# Swapping side chains on a minibinder for a Caldicellulosiruptor metallo-hydrolase

The starting design is a 76-residue minibinder that lays two helices against the loops and short helical stretches of an MBL fold metallo-hydrolase from Caldicellulosiruptor. Nothing here has been measured at the bench: structures and effects on binding alike are computed.

Target sequence: MFFKCIEVGDILTNCYIFGEKEVVIIDPGDDATKIESVIVENKLVPCAILLTHGHFDHILGCHYLKQRFKLPIYAHENEKEILLNPAYNLSYIVGCEVTINCDGYFKEGDVLEFGDLSFKVIHTPGHTPGSSCFLYGSNILFSGDTLFKDSYGRCDLPLGDERQIFESIKNKLLTLPKSTKVYPGHGIPTTIGDELKNF

Starting binder: DEEYRRFERPARAAVDYFRRVLEKRNLSPEEIDEFAEELMRNHLDLARRQGVSERVIDQQEDLLEDLFREAIRAHQ

Predicted structure:
Amino acid sequence: MFFKCIEVGDILTNCYIFGEKEVVIIDPGDDATKIESVIVENKLVPCAILLTHGHFDHILGCHYLKQRFKLPIYAHENEKEILLNPAYNLSYIVGCEVTINCDGYFKEGDVLEFGDLSFKVIHTPGHTPGSSCFLYGSNILFSGDTLFKDSYGRCDLPLGDERQIFESIKNKLLTLPKSTKVYPGHGIPTTIGDELKNF
Amino acid sequence: DEEYRRFERPARAAVDYFRRVLEKRNLSPEEIDEFAEELMRNHLDLARRQGVSERVIDQQEDLLEDLFREAIRAHQ
């Protein structure tokens, strides 16, 4: 099993490279050549880019990596408006004005398969309309910017909804086994059990 | 009035990004000022491309100057 977190960009987004020889890239937010170096040096075979959501700090490496490795990009179907609008994904802030046309869109409950890798999609709207988590097995959750250690995603940016994020966390994430490891979009990992006290 | 409100949240988002970068990087006072100017320019350029009046542009510039100044003071 290959599992690496690369902190990328000026606000330290966690880009995950996860799999065995075949890997997925989750939230390549910036520093695409650094991500590329990890893939090449470890002789990995990237198969896809998975986006937890479409804010700029999670997507800036997408075009480079897609071109370099011929990768499809996948996001939740409800994230399309964010991904196609630099004012909503906030890429205009850094002067890049990026849009992402995904190669495919997933939805709640989909199972994404890449070789021997299988991820369950959990749609967790609130931070953004298409914010999603990826569950590997019963024990590894990539939570994007929905759930952090001792915190949760802000909802005051375009298209955010605080009621939705609480419903997503309480009804869809806190019901997972307490030992489930949570690997967030920023900061250090936690567990579902450790976060129960905050809700 | 609607023009102004449409750009207030994006302006605050730009200043929030500025604060987060200051927390993560060691920038000189000159670099901090240049970074704030860059972010303000990006915001105002977006507003101009969307047809916002120069009166509202001036108001947005004043807002951003106040917010960036506050953020710089708080960054000690």

Along the binder's first helix, Arg9 hydrogen-bonds to the backbone of target Asp156, the backbone of Pro10 to target Tyr92, and Asp16 forms a salt bridge with target Arg154. Binder Tyr17 hydrogen-bonds to target Asp10 while lying among the target's Ile11, Phe56, Ile93 and Val94. Binder Ala14, Arg20 and Lys24 rest on target Ile93, Ile11 and Leu12, respectively, and Arg25, in the following loop, pairs with target Asp10.

On the second helix, binder Leu39 touches target Ile93, and Asn42 hydrogen-bonds to that residue's backbone. Binder Leu46 meets target Ala87 and Tyr92, and Arg49 forms a salt bridge with target Glu97.

Each step applies one or more swaps to the template, the best design so far, and is judged against it.

## Step 1: p.Leu46Phe

Honestly, the p.Leu46Phe mutant looks like a large improvement in predicted binding. On the second helix, phenylalanine keeps leucine's contacts with target Ala87 and Tyr92 and extends to Pro86 and Glu97. Binder Asn42 also settles against target Ile93. A broad aromatic face probably suits this patch, since proline and tyrosine both offer rings to lean on. This design becomes the template.

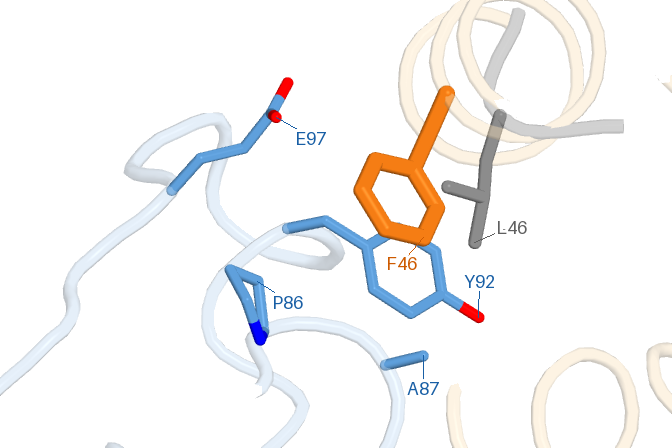
The p.Leu46Phe swap, with the old side chain in gray, the new one in orange, and target Pro86, Ala87, Tyr92 and Glu97 in blue. Each close-up shows one of several predicted models, with close polar atoms joined by dashes; only those that persist from model to model count as bonds in the text.

## Step 2: p.Asp16Glu

When you put p.Asp16Glu into the binder, predicted affinity for the target falls. Aspartate on the first helix forms a salt bridge with target Arg154, despite the like charge of target Asp156 nearby. Glutamate only grazes the arginine. The charge is unchanged, so the extra methylene probably carries the carboxylate out of position. The template keeps Asp16.

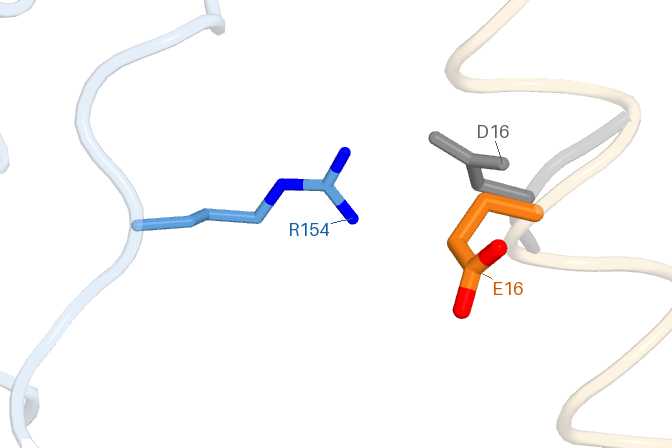
The p.Asp16Glu swap beside target Arg154.

## Step 3: p.Ala13Ser/p.Tyr17Met

The binder is altered by p.Ala13Ser/p.Tyr17Met, and its modelled grip is thereby greatly loosened. Position 13 makes only glancing contact with either side chain. A helical turn away, methionine retains target Val94 but loses tyrosine's hydrogen bond to Asp10 and its contacts with Ile11, Phe56 and Ile93. That loss is the likelier cause, although the swaps are not tested separately. Neither is kept.

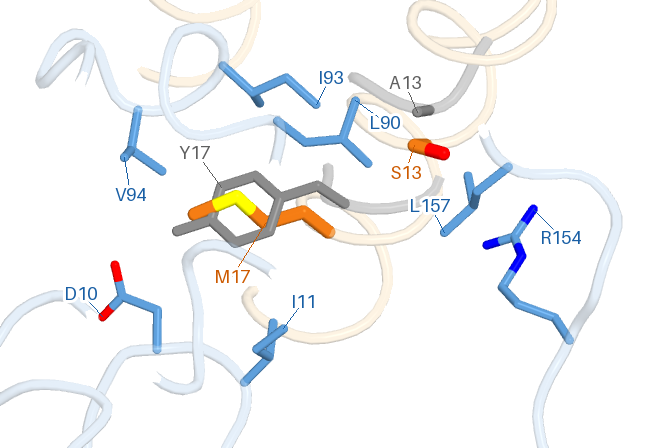
The p.Ala13Ser/p.Tyr17Met swaps among target Asp10, Ile11, Leu90, Ile93, Val94, Arg154 and Leu157.

## Step 4: p.Asp16Lys/p.Phe46Ser

In mutant p.Asp16Lys/p.Phe46Ser, predicted target binding is sharply diminished. The binder cannot be placed reliably, so there are no new contacts to read. Chemistry suggests that lysine would put a positive charge by target Arg154, while serine would uncover much of the patch beneath binder Phe46. The template stands.

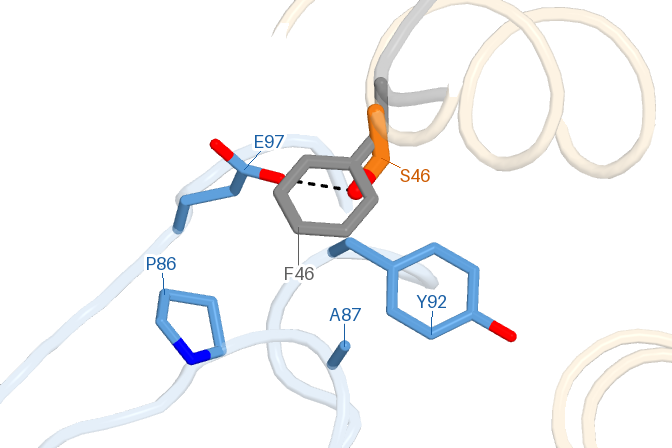
The p.Phe46Ser swap with target Pro86, Ala87, Tyr92 and Glu97.

## Step 5: p.Asn42Arg/p.His43Phe

For binding to the target, p.Asn42Arg/p.His43Phe is predicted to be very harmful. On the second helix, arginine preserves the hydrogen bond to the backbone of target Ile93 but leans on Gly95 instead. Phenylalanine still touches target Tyr92, yet cannot make the hydrogen bond that histidine makes there. Binder Leu39 also leaves target Ile93. These losses seem to outweigh new contacts along the first helix, and both swaps are dropped.

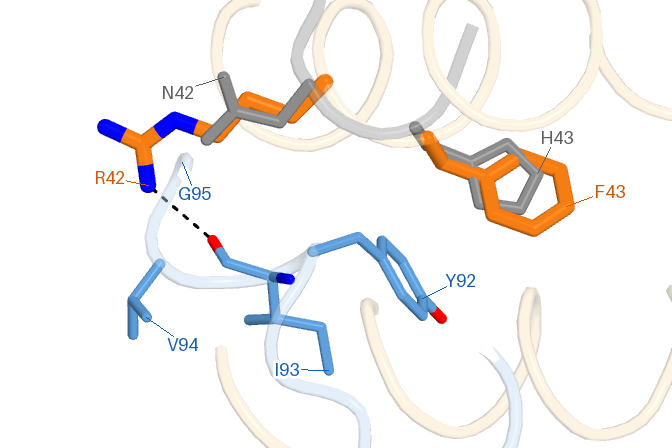
The p.Asn42Arg/p.His43Phe swaps along target Tyr92, Ile93, Val94 and Gly95.

## Step 6: p.Arg9Asn/p.Arg20Ala

With p.Arg9Asn/p.Arg20Ala, the computed affinity of the binder rises. Asparagine keeps the hydrogen bond to the backbone of target Asp156 and nestles closer to that residue, while alanine still reaches target Ile11. Binder Pro10 gains target Leu90 and Pro158, though binder Tyr17 and Asn42 ease off target Ile93. Shorter side chains may do these first-helix jobs with less flexibility to give up on binding, but neither swap can be credited alone. Both enter the template.

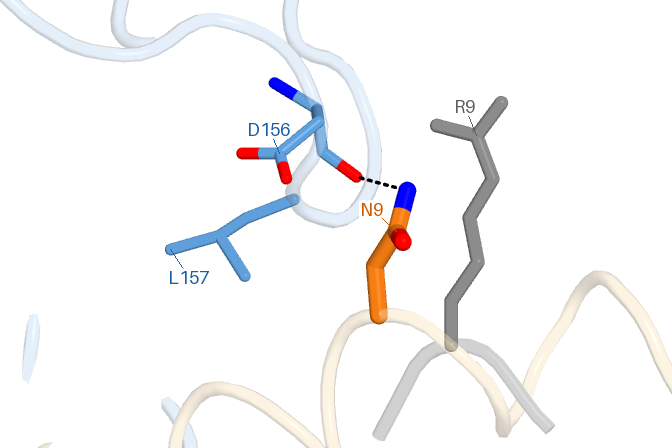
The p.Arg9Asn swap beside target Asp156 and Leu157.

## Step 7: p.Asp16Lys/p.Phe46Leu

Frankly, the p.Asp16Lys/p.Phe46Leu mutant looks like a major setback for predicted binding. Lysine finds a salt bridge with target Asp156 but sits close to the like charge of Arg154. Leucine gives up target Pro86 and Glu97. Undoing step 1 could explain much of the drop, so the cost of the charge reversal is uncertain. The template is unchanged.

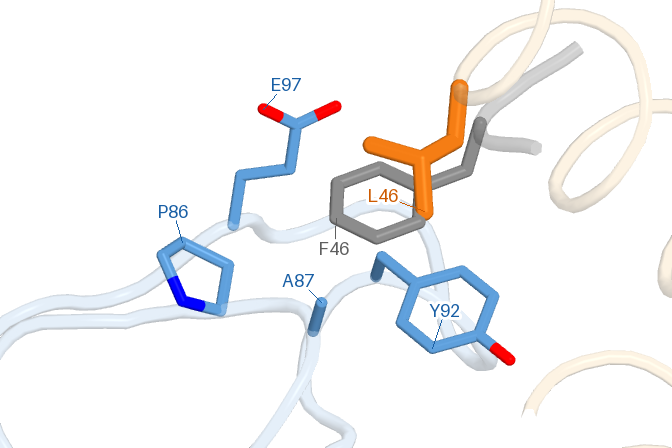
The p.Phe46Leu swap against target Pro86, Ala87, Tyr92 and Glu97.

## Step 8: p.Tyr17Phe/p.Phe46Ser

Put p.Tyr17Phe/p.Phe46Ser into the binder, and its expected affinity falls. Without its hydroxyl, the ring at 17 loses the hydrogen bond to target Asp10 and leaves Ile11, lying against Phe56, Ile93 and Val94. Serine at 46 reaches only target Tyr92. Both may contribute, though the contacts do not explain why this drop is milder than the others involving position 46. Neither swap is carried forward.

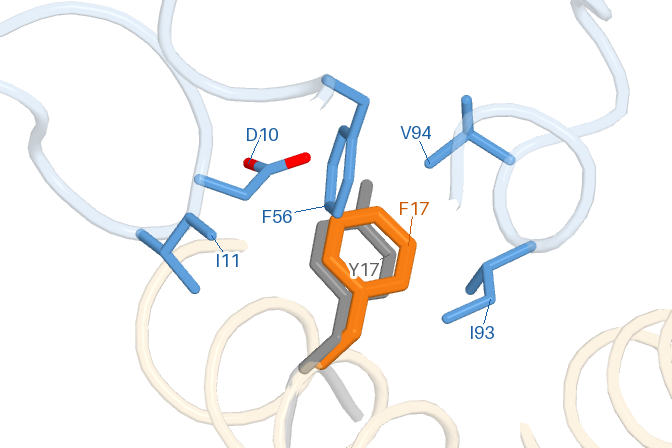
The p.Tyr17Phe swap among target Asp10, Ile11, Phe56, Ile93 and Val94.

## Step 9: p.Ala13Tyr/p.Asn42Leu

The binder receives p.Ala13Tyr/p.Asn42Leu, and its predicted hold on the target tightens. Where alanine hardly reaches across from the first helix, tyrosine fits against target Phe56, Leu90, Ile93 and Leu157. Leucine at 42 forfeits the hydrogen bond to the backbone of target Ile93 and touches Gly95. Filling the hydrophobic space by position 13 plausibly more than pays for that bond. The pair joins the template.

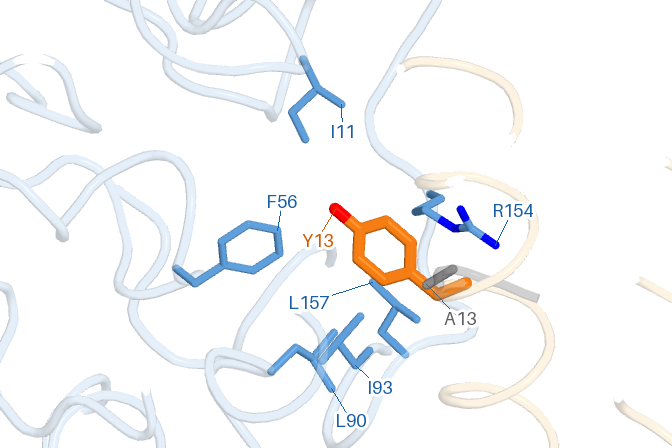
The p.Ala13Tyr swap among target Ile11, Phe56, Leu90, Ile93, Arg154 and Leu157.

## Step 10: p.Lys24Arg/p.Leu42Asn

Mutant p.Lys24Arg/p.Leu42Asn shows enhanced binding in the prediction. At the end of the first helix, arginine stays on target Leu12 but loses lysine's contact with Asp10 and hydrogen bond to the Gly9 backbone. Asparagine at 42 again touches target Ile93 and bonds to its backbone, and binder Leu39 returns there too. The restored asparagine is the more obvious explanation, although it is not isolated: a favorable pair like that of step 9 may hide a costly swap. The template takes both changes.

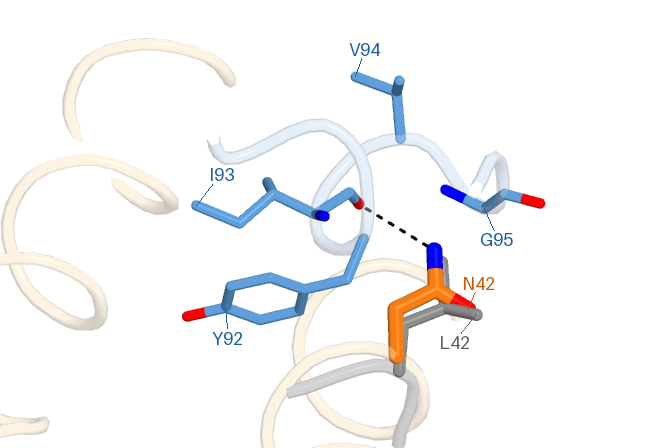
The p.Leu42Asn swap along target Tyr92, Ile93, Val94 and Gly95.

## Step 11: p.Tyr13Phe/p.Tyr17Glu

For modelled binding, p.Tyr13Phe/p.Tyr17Glu is severely damaging. Phenylalanine at 13 keeps the same hydrophobic neighbors as tyrosine. Glutamate at 17 loses the ring's contacts and replaces a hydrogen bond to target Asp10 with a like charge beside it. Repulsion and lost packing at 17 are the probable causes. Both tyrosines stay in the template.

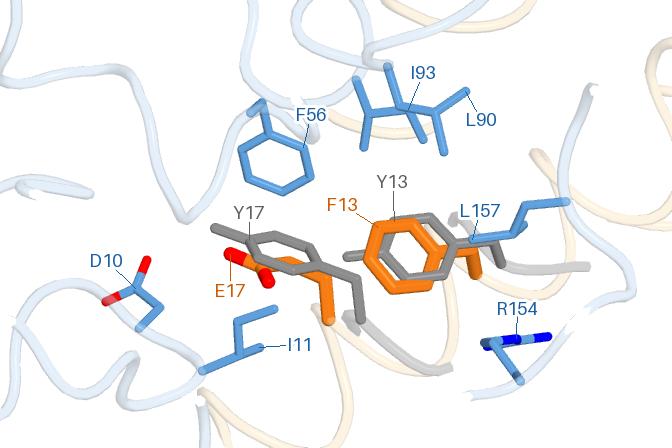
The p.Tyr13Phe/p.Tyr17Glu swaps with target Asp10, Ile11, Phe56, Leu90, Ile93, Arg154 and Leu157.

## Step 12: p.Asn9Gly/p.Ala47Leu

With p.Asn9Gly/p.Ala47Leu, predicted affinity stays about where it was. Glycine loses the hydrogen bond to the backbone of target Asp156 and merely brushes that loop. Position 47, on the second helix, has no steady target contact before or after. The bond from position 9 therefore seems dispensable, unless leucine compensates indirectly. The template is retained.

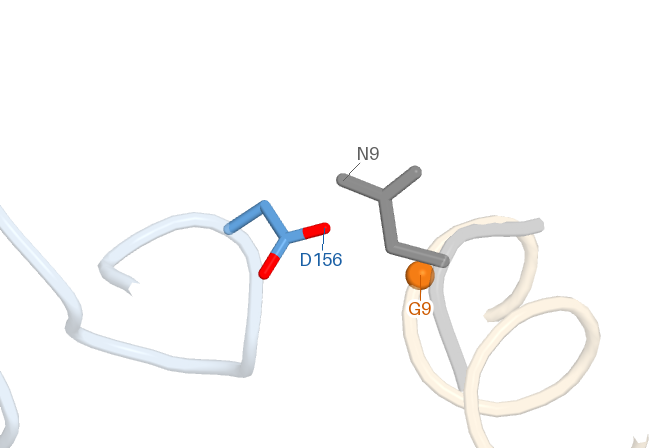
The p.Asn9Gly swap next to target Asp156.

## Step 13: p.His43Val/p.Phe46Ile

Honestly, the p.His43Val/p.Phe46Ile mutant looks like a long slide backward in computed binding. Valine loses histidine's hydrogen bond and contact with target Tyr92. Isoleucine touches target Ala87, Tyr92 and Ile93 but misses Pro86 and Glu97, and binder Pro10 and Ala14 lose contacts as well. Both newcomers are beta-branched, which helices tend to disfavor, and they probably cover this surface less well than the rings. Neither is adopted.

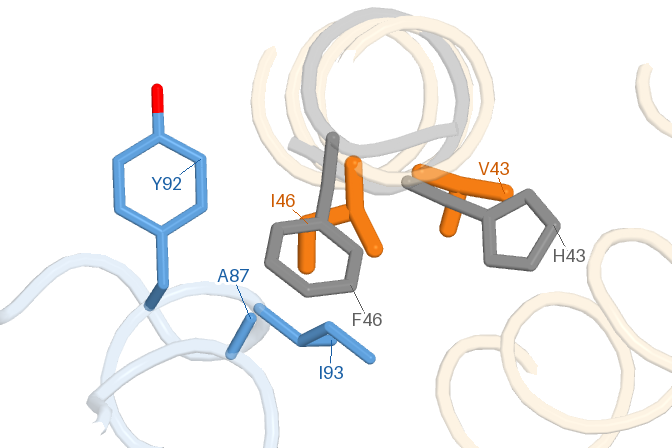
The p.His43Val/p.Phe46Ile swaps near target Ala87, Tyr92 and Ile93, with the old binder laid onto the new pose.

## Step 14: p.Ala20Lys

When you put p.Ala20Lys into the binder, predicted affinity roughly holds. Lysine lies against target Ile11, which alanine only skims in this template. The added contact may be too small to repay the ordering of a flexible side chain. Ala20 remains.

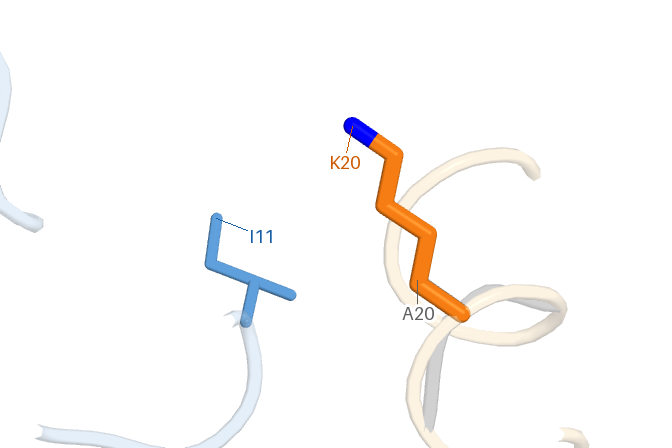
The p.Ala20Lys swap beside target Ile11.

## Step 15: p.Tyr17Asp

The binder is altered by p.Tyr17Asp, which greatly loosens its modelled grip. Aspartate touches only target Ile11, giving up Phe56, Val94 and the hydrogen bond to Asp10. This swap isolates position 17, and suggests that a short acid cannot replace a ring that spans hydrophobic surface and offers a hydroxyl to a carboxylate. The template keeps Tyr17.

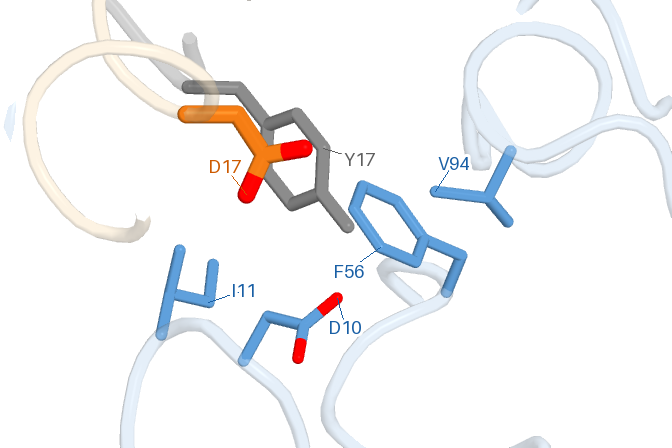
The p.Tyr17Asp swap among target Asp10, Ile11, Phe56 and Val94.

## Step 16: p.Arg24Tyr

In mutant p.Arg24Tyr, expected target binding is essentially preserved. Tyrosine keeps arginine's contact with target Leu12 and adds Ile11, with no evident benefit. This end of the first helix appears to accept either a charged or an aromatic side chain. Arg24 stays.

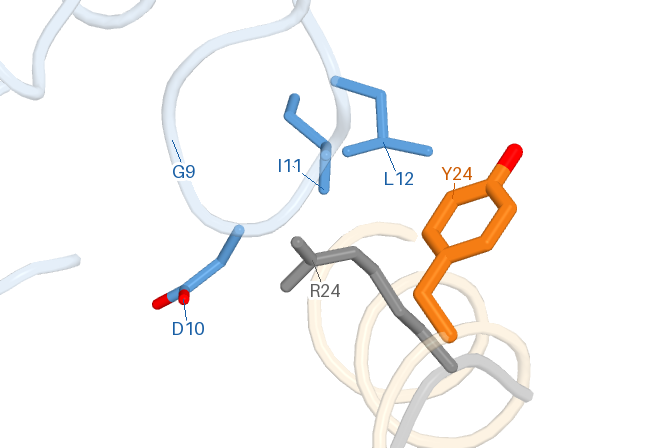
The p.Arg24Tyr swap along target Gly9, Asp10, Ile11 and Leu12.

## Step 17: p.Asp16Pro/p.Leu39Lys

For binding to the target, p.Asp16Pro/p.Leu39Lys is computed to be very harmful. Proline touches target Arg154 without a salt bridge and may distort the first helix, which would fit binder Asn9 losing its hold on target Asp156. On the second helix, lysine still meets target Ile93 but brings a charge to a hydrophobic contact. The blame cannot be divided, and both swaps are discarded.

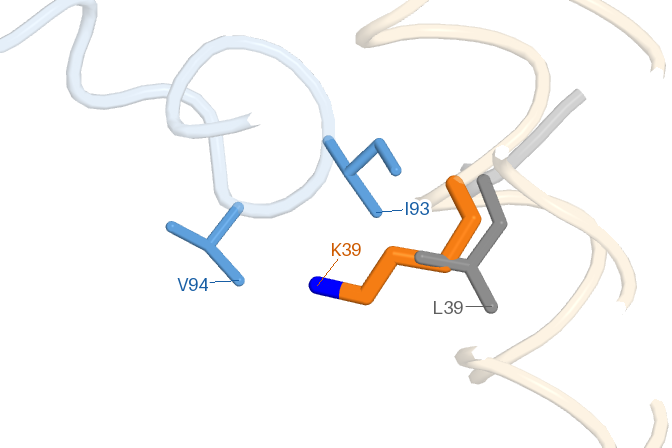
The p.Leu39Lys swap beside target Ile93 and Val94.

## The resulting design

The best design overall is the template from step 10: DEEYRRFENPARYAVDYFRAVLERRNLSPEEIDEFAEELMRNHLDFARRQGVSERVIDQQEDLLEDLFREAIRAHQ

It differs from the start by p.Arg9Asn/p.Ala13Tyr/p.Arg20Ala/p.Lys24Arg/p.Leu46Phe. It is predicted to bind far better, and its interface is modelled with confidence.

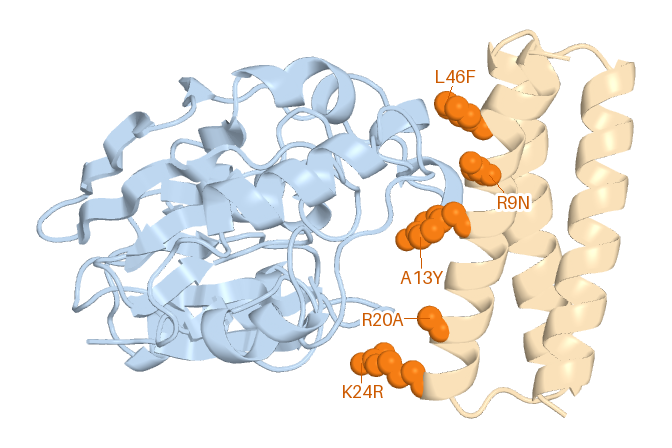
The whole final complex, with the target in pale blue, the binder in pale orange, and side chains that differ from the start as orange spheres.

## What this target wants from a binder

The predictions favor aromatic rings at the heart of the interface. The firmest cases are binder Phe46, over target Pro86, Ala87 and Tyr92, and binder Tyr17, which joins hydrophobic contact to a hydrogen bond with target Asp10. A ring at binder position 13, against target Phe56, Leu90, Ile93 and Leu157, also looks favorable, though it is only tested alongside other swaps.

Around the rings, the predictions favor polar groups of fitting length. Binder position 16 prefers aspartate to glutamate opposite target Arg154. Paired swaps suggest keeping binder Asn42 for the backbone of target Ile93, and binder His43 for target Tyr92. Binder positions 9, 20, 24 and 47 appear more forgiving, and added contact at 20 or 24 brings no clear gain.

The predictions argue against an acid at 17 and against replacing the ring at 46 with a small or aliphatic side chain. Less certainly, because other swaps accompany them, they also argue against lysine or proline at 16.